Antibody replacements against an ArsR-type helix-turn-helix protein

The site on this bacterial HTH ArsR-type domain-containing protein posed a problem of mixed chemistry. Its helices and loops placed acidic and basic side chains beside aromatic rings and small alanines, so an antibody Fv had to accommodate charged and nonpolar surfaces within one short stretch. All structures and binding outcomes here were computed, not measured.

Target: MVQYLSHRLDASFAALSDPTRRGVLEQLGYADASISDLAERFHMTLTGMKKHVSLLEAAGLVTTEKIGRVRICRLGRGMLDTEAAWIEQQRRIWTERFDALDAIVQELKQGDTQ

Starting Fv: VH: QVQLQESGPGLVKPSETLSLTCTVSGFSVSRDNWHWVRQAPGKGLEWLGVIDKRGRTNYNTPFTSRLTISVDTSKNQFSLKLSSVTAADTAVYYCARYSNLYLYHWGQGTLVTVSS VL: EIVLTQSPDFQSVTPKEKVTITCRASQSIGRYLHWYQQKPDQSPKLLIKHGTSLISGIPSRFSGSGSGTDFTLTINSLEAEDAATYYCQQDKNRQFTFGQGTKLEIK

Computed backbone of the complex, before any changes:
């Protein structure tokens, strides 16, 4: 379970580290699109866009479906839930550390005035 | 084979609500994004808004207080309501399907006249 | 708001001539631009998607070029049936806009 969650987060963050793949996710947030139309909008080859979509799909961030001769790309269900939870946990940890530091600073100030 | 057809009253009185329905055939209304566009006589095309496959709406800014777009999946339809109309809202109203990042399928349009 | 400005507003053209219609966006929109043809009493008809890509079934005399802010629709060897009003449209953001239109008439 822990190993599985670590590998999922690694795949997700690796997929998100590329500006093209983030742009693809933003477009799919507006509407589903074929891989060929995504390639045209991002001014790249079909092969290049297929590589990006494959990485996003492997990370669970998108799904694809063949409808006729066209492969349609869509946002993945439950998208970014695990990633958001991890980020929020880190933010809580950071907040707790800063609050503890602030308390120490206030104690030192009180000691200086006394 | 996807077809869109607008329907509704052709005449609406000032201050009342304009209500139109777009009937979709050959495709499920729940699976794509559906737009309304209008064209006043002798004028250009004006985008009104969209309802997406998740039911979220986005409206052209001047219309945000008066416009409602909704979906009825049981009838495979989506609808437009524009409240507090004036003569300036007289136009041909088009429904359109946004698929693959462009508007390809359009209804034939229906003229709505706002007059006393 | 992304404003699309077409030029010219109106043009009267001899058959078989080359026609160029321009669309200028108020900010960069990449390739998020589409061209439509509208004949009297008809719905808009998509001609060009993503700035340059011809829609299946549209005659090859139509072509699109440009990206960013400056886009061009070209009709090589104009035909009588090309008399129509032409619109550009952007979908870069969730506030879609159309150009004001270019009316094309045949002499």

Binder residues carry HC for the heavy chain or LC for the light chain, and all others belong to the target. Numbering is sequential along each chain, not by an antibody scheme. Each step began from the best design so far, the incumbent.

Step 1 combined HC K53R and LC H34D. HC K53, in CDR-H2, formed a salt bridge with target D32 near the like charge of R74, while LC H34, in CDR-L1, grazed R41. The pair was predicted to hurt binding badly. No reliable complex emerged, leaving no contacts to explain the loss.

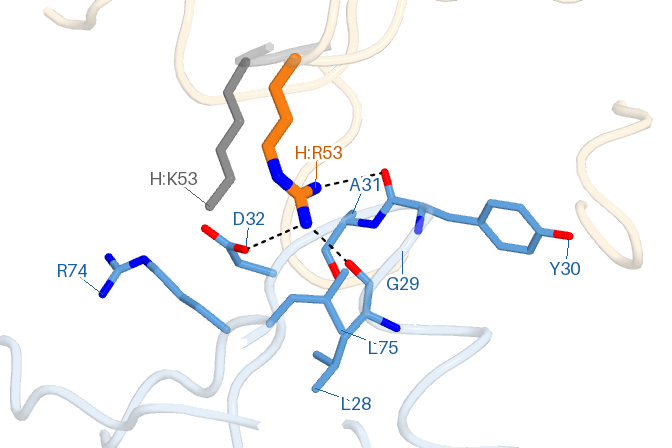
HC K53R near target D32 and R74, with the old side chain gray, the new one orange and target residues blue. Dashes in these pictures mark polar contacts in a single prediction; the text follows the consensus of the predictions, so the two can differ.

Step 2 made HC K53E and HC L101E. The lysine paired with target D32, and the CDR-H3 leucine lay against A33 and R41, its backbone hydrogen-bonded to R41. Introduced together, the replacements severely compromised predicted affinity. The binding geometry was uncertain, but either new carboxylate could plausibly have been repelled by D32.

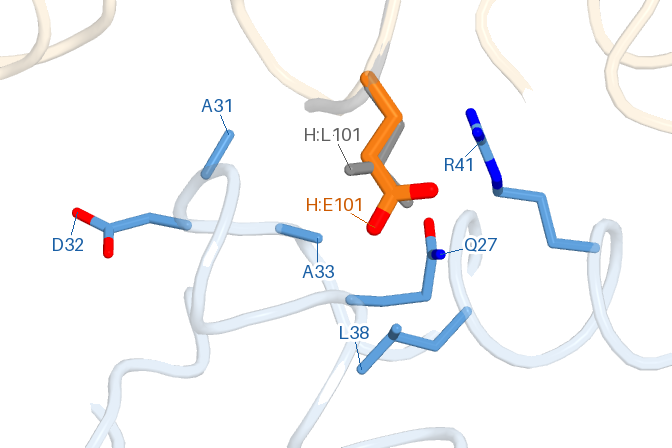
HC L101E, overlaid on the earlier pose, near target A31, D32, A33 and R41.

Step 3 joined HC R31Y to LC K49T. HC R31, in CDR-H1, sat near the similarly charged target R74, and framework residue LC K49 formed a salt bridge with D37. For modelled binding, the pair was very harmful. The Fv could not be placed with confidence. Losing the salt bridge may have outweighed any relief of repulsion.

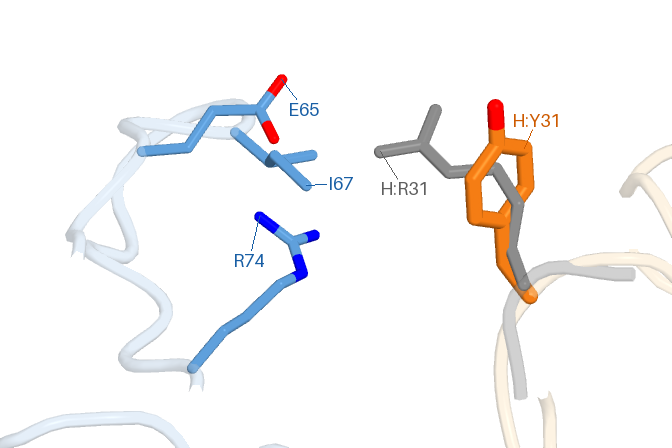
HC R31Y, overlaid on the earlier pose, near target E65, I67 and R74.

Step 4 was LC Y32F, removing the hydroxyl from a CDR-L1 ring that rested on target Q27 and R41. This replacement was expected to raise affinity, and it entered the incumbent. The phenylalanine kept those contacts and added F42. HC N100 gained a backbone-to-backbone hydrogen bond with D32 and contact with D37, and HC L101 reached Q27, although HC R56 lost its bond to the G29 backbone. Shedding the hydroxyl probably let the ring settle closer to nonpolar surface.

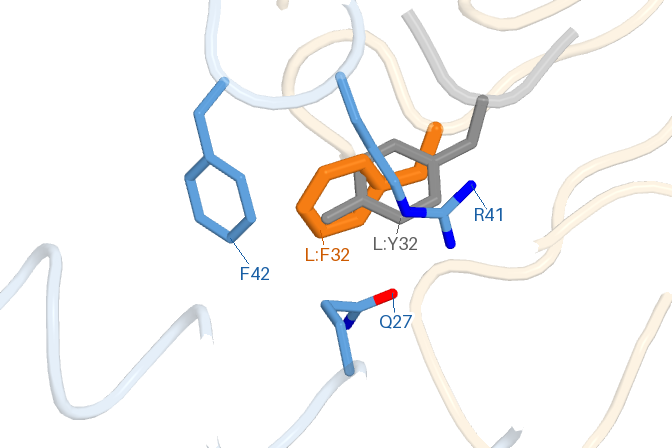
LC Y32F beside target Q27, R41 and F42.

Step 5 introduced HC L103I and LC R31Y. HC L103, in CDR-H3, had no persistent target contact, while LC R31, in CDR-L1, lay against H43 and hydrogen-bonded to it. This binder was a stronger predicted hit than the incumbent, and both replacements were kept. The tyrosine contacted H43 without the hydrogen bond, and the isoleucine still made no lasting contact. An aromatic partner may have suited the histidine, though an indirect effect on CDR-H3 was also possible.

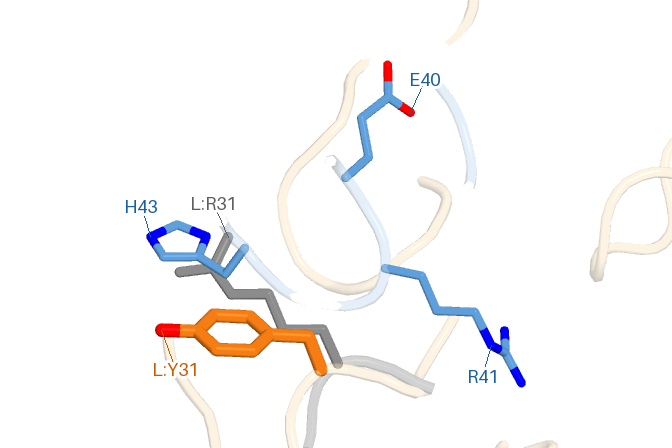
LC R31Y beside target E40, R41 and H43.

Step 6 paired LC H50K with LC D91Y. LC H50, in CDR-L2, hydrogen-bonded to target D37 and lay across D37, E40 and R41. LC D91, in CDR-L3, held R41 through a salt bridge and a backbone hydrogen bond. The prediction was that the pair greatly weakened binding, and it gave no dependable arrangement. Removing either the compact ring or the countercharge to R41 could have been responsible.

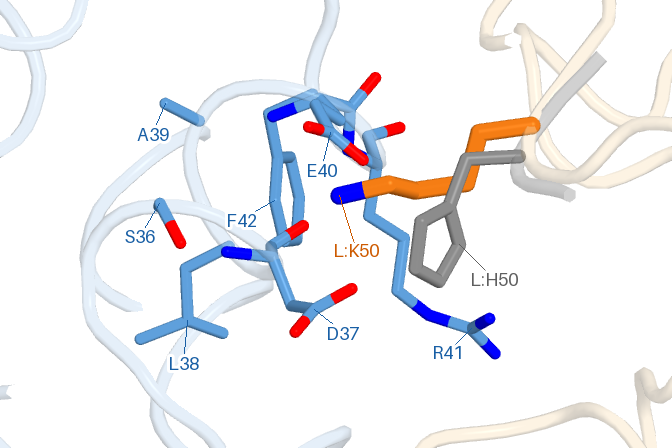
LC H50K, overlaid on the earlier pose, near target D37, E40 and R41.

Step 7 concerned LC F32N and LC K49Y. The phenylalanine touched target Q27, R41 and F42, and the lysine by now bridged to both D37 and E40. The pair was predicted to hurt binding severely. No trustworthy structure resulted, but asparagine offered less nonpolar surface and tyrosine no positive charge, either of which might have mattered.

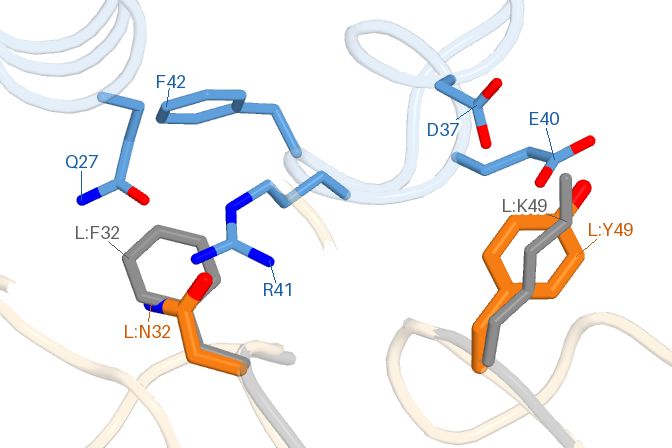
LC F32N and LC K49Y, overlaid on the earlier pose, near target Q27, D37, E40, R41 and F42.

Step 8 made HC K53N and HC N100F. The lysine paired with target D32, while HC N100, in CDR-H3, bonded to the D32 and S34 backbones and touched D37. Together, the replacements left computed affinity heavily compromised. HC N53 only brushed D32, and HC F100 traded the earlier bonds for packing against A33 and I72. LC H50 gained a hydrogen bond to R41, while LC S53 lost its packing against E40. The new nonpolar contact apparently could not repay the lost polar ones.

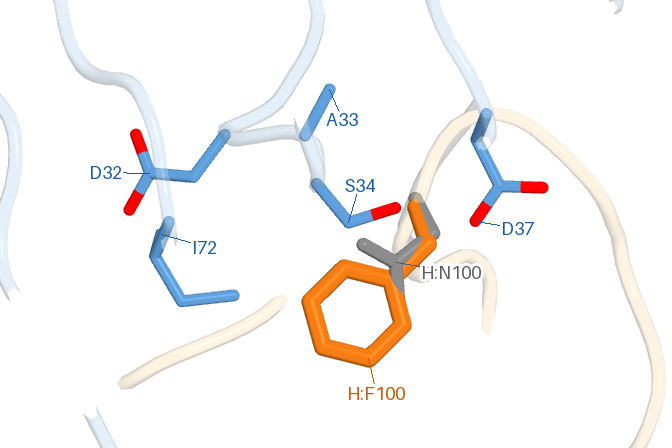
HC N100F among target D32, A33, S34, D37 and I72.

Step 9 was HC L101Q alone. The leucine nestled among target Q27, A31, A33 and R41. For predicted binding, the replacement was very harmful. Glutamine kept the backbone bond to R41 and added hydrogen bonds to the Q27 and A31 backbones, while HC R56 bonded to the G29 backbone and LC Y31 to H43. However, its packing against A31 disappeared, as did that of HC N100 against D37, LC F32 against F42 and LC S53 against E40. The added bonds probably did not compensate for a looser fit and the cost of stripping water from an amide.

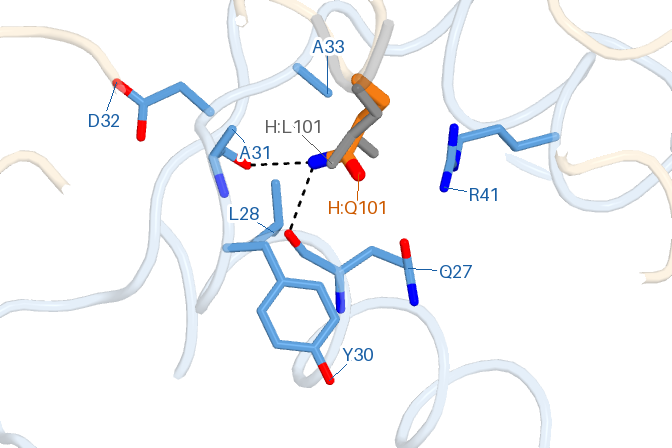
HC L101Q among target Q27, A31, A33 and R41.

Step 10 was LC H50L, replacing the histidine that bonded to target D37 and also touched E40 and R41. It was expected to lower affinity sharply, and no convincing complex was found. Leucine could not supply the side-chain hydrogen bond. Taken with the earlier lysine variant, this suggested a need for histidine's combination of flat shape and polarity.

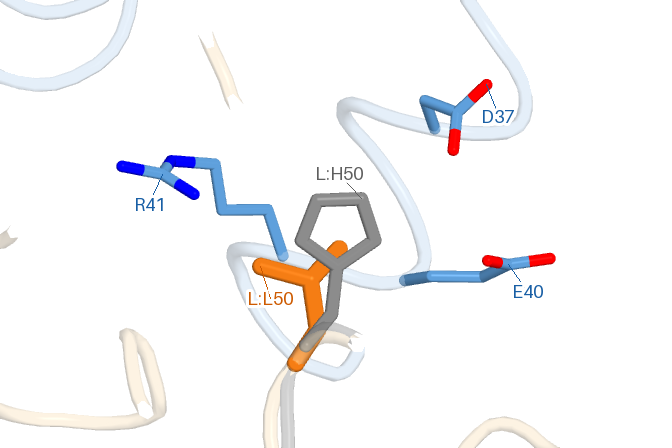
LC H50L, overlaid on the earlier pose, near target D37, E40 and R41.

Step 11 combined HC N100S and LC R94G. The asparagine engaged target D32, S34 and D37, and the CDR-L3 arginine leaned on Y30. This binder was a stronger modelled hit and became the incumbent. Serine preserved the asparagine's contacts and added a hydrogen bond to D37. Glycine scarcely reached Y30, but the neighbouring LC N93 gained a backbone hydrogen bond to it. A short hydroxyl donor may have suited D37, and a more flexible CDR-L3 may have suited Y30, but their contributions were not separated.

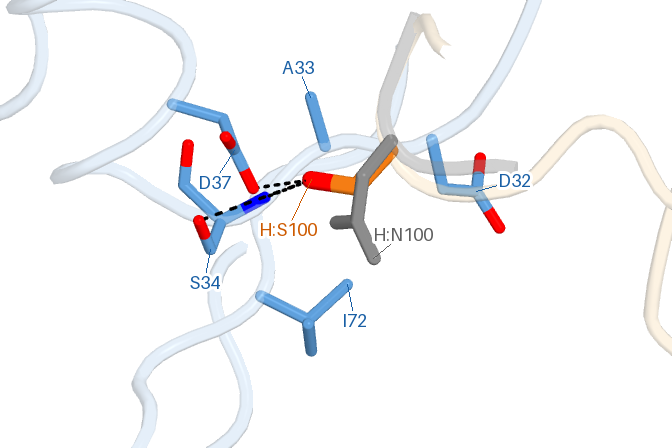
HC N100S beside target D32, S34 and D37.

Step 12 introduced HC Y98F and LC S53K. HC Y98, in CDR-H3, rested against target Y30 and A31, while LC S53, in CDR-L2, touched and hydrogen-bonded to E40. The prediction was that binding weakened greatly, with no well-defined placement. Although lysine complemented E40 in charge, it may have been too long or too near LC K49. The missing tyrosine hydroxyl could also have mattered.

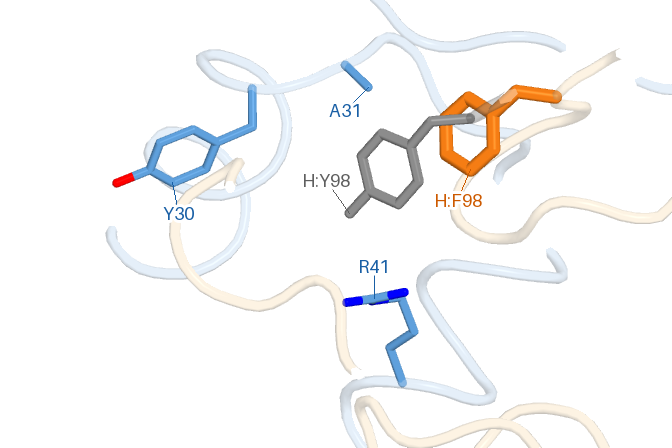
HC Y98F beside target Y30, A31 and R41.

Step 13 concerned HC Y102P and LC Y31W. HC Y102, in CDR-H3, contacted target D37, and LC Y31 lay against H43. The pair was predicted to hurt binding badly, and the complex was left unresolved. Proline might have distorted the loop, or tryptophan might have been too bulky beside H43.

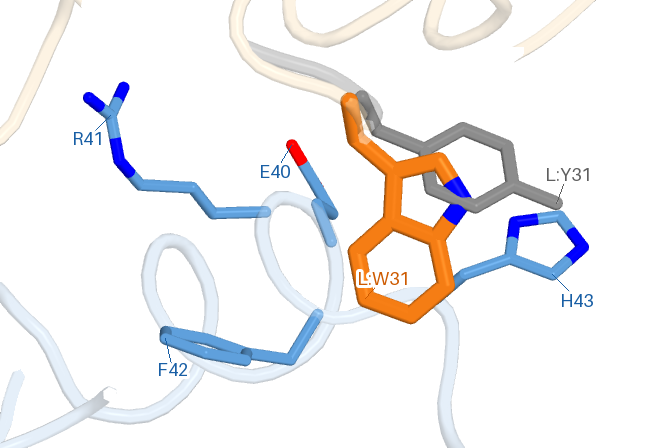
LC Y31W, overlaid on the earlier pose, near target E40, F42 and H43.

Step 14 made LC N93D and LC G94K. The asparagine's backbone bonded to target Y30, which the glycine only skimmed. Introduced together, they compromised predicted affinity, though less severely than the earlier losses. Lysine packed against Y30, but aspartate made no lasting contact. Packing was also lost between HC Y98 and Y30, HC L101 and A31, and LC F32 and F42. The altered loop seemed to gain its side-chain contact at the expense of the wider fit.

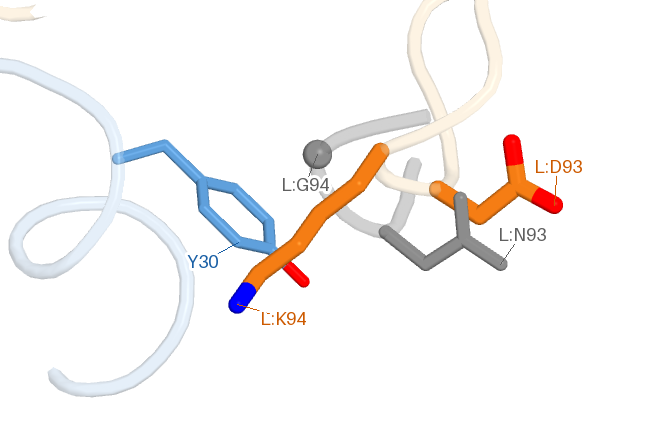
LC N93D and LC G94K beside target Y30.

Step 15 paired HC N33Q with LC S53T. HC N33, in CDR-H1, hydrogen-bonded to the backbone of target Y30, and LC S53 to E40. For computed binding, the pair was very harmful. Both new residues kept their predecessors' contacts, yet HC Y98 came away from Y30, HC L101 came away from A31, and LC K92 lost a backbone hydrogen bond to Q27. An extra carbon at either position may have shifted the surrounding interface.

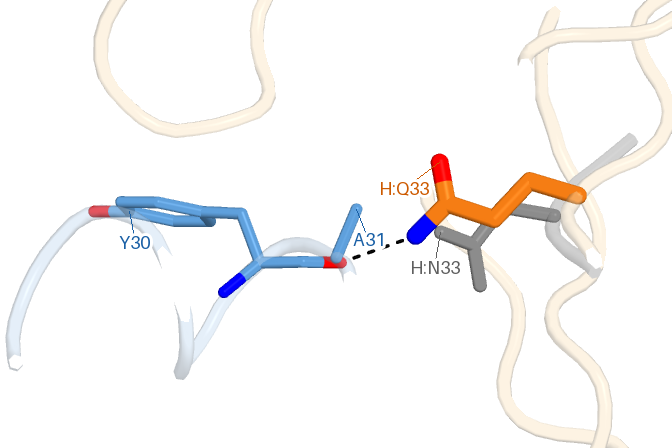
HC N33Q beside target Y30 and A31.

Step 16 was HC L101E alone, replacing the leucine seated among target Q27, A31, A33 and R41. It was expected to lower affinity greatly, and no credible binding mode emerged. As with glutamine, the likely difficulty was a polar group in a spot suited to hydrocarbon, even with the positive R41 nearby.

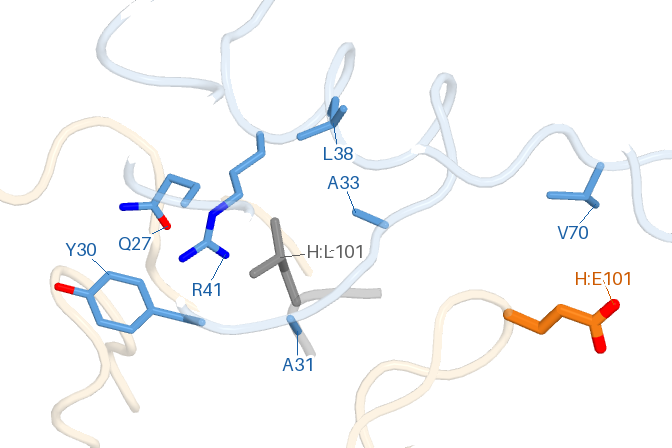
HC L101E, overlaid on the earlier pose, near target Q27, A31, A33 and R41.

The best design overall was the incumbent from step 11, carrying HC N100S, HC L103I, LC R31Y, LC Y32F and LC R94G. Its predicted binding was far better than that of the starting Fv, and its interface was modelled with confidence.

Final Fv: VH: QVQLQESGPGLVKPSETLSLTCTVSGFSVSRDNWHWVRQAPGKGLEWLGVIDKRGRTNYNTPFTSRLTISVDTSKNQFSLKLSSVTAADTAVYYCARYSSLYIYHWGQGTLVTVSS VL: EIVLTQSPDFQSVTPKEKVTITCRASQSIGYFLHWYQQKPDQSPKLLIKHGTSLISGIPSRFSGSGSGTDFTLTINSLEAEDAATYYCQQDKNGQFTFGQGTKLEIK

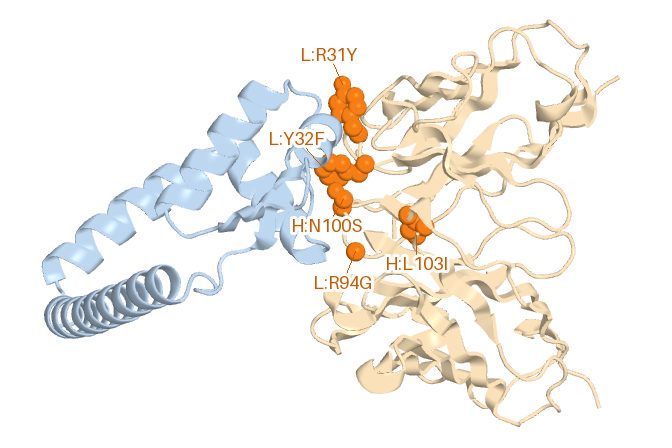
The whole final complex, with the target pale blue, the binder pale orange and side chains that differ from the start as orange spheres.

The predictions favored a nonpolar centre, with leucine at HC 101 against target Q27, A31, A33 and R41, and phenylalanine at LC 32 against Q27, R41 and F42. Beside it they favored histidine at LC 50, bonded to D37. These preferences had the firmest support, because each position was changed alone.

Evidence for the surrounding positions came from paired replacements and was less certain. The favored design matched charges, with HC K53 at target D32, LC K49 at D37 and E40, and LC D91 at R41. It used short polar side chains for hydrogen bonds, with HC N33 at the Y30 backbone, HC S100 at D37 and the S34 backbone, and LC S53 at E40. Tyrosines at HC 98, HC 102 and LC 31 covered Y30, D37 and H43 respectively, and glycine at LC 94 accompanied a backbone bond from CDR-L3 to Y30. The predictions disfavored polar or charged residues in the nonpolar centre, along with combinations that removed salt bridges or enlarged the short hydrogen-bonding side chains.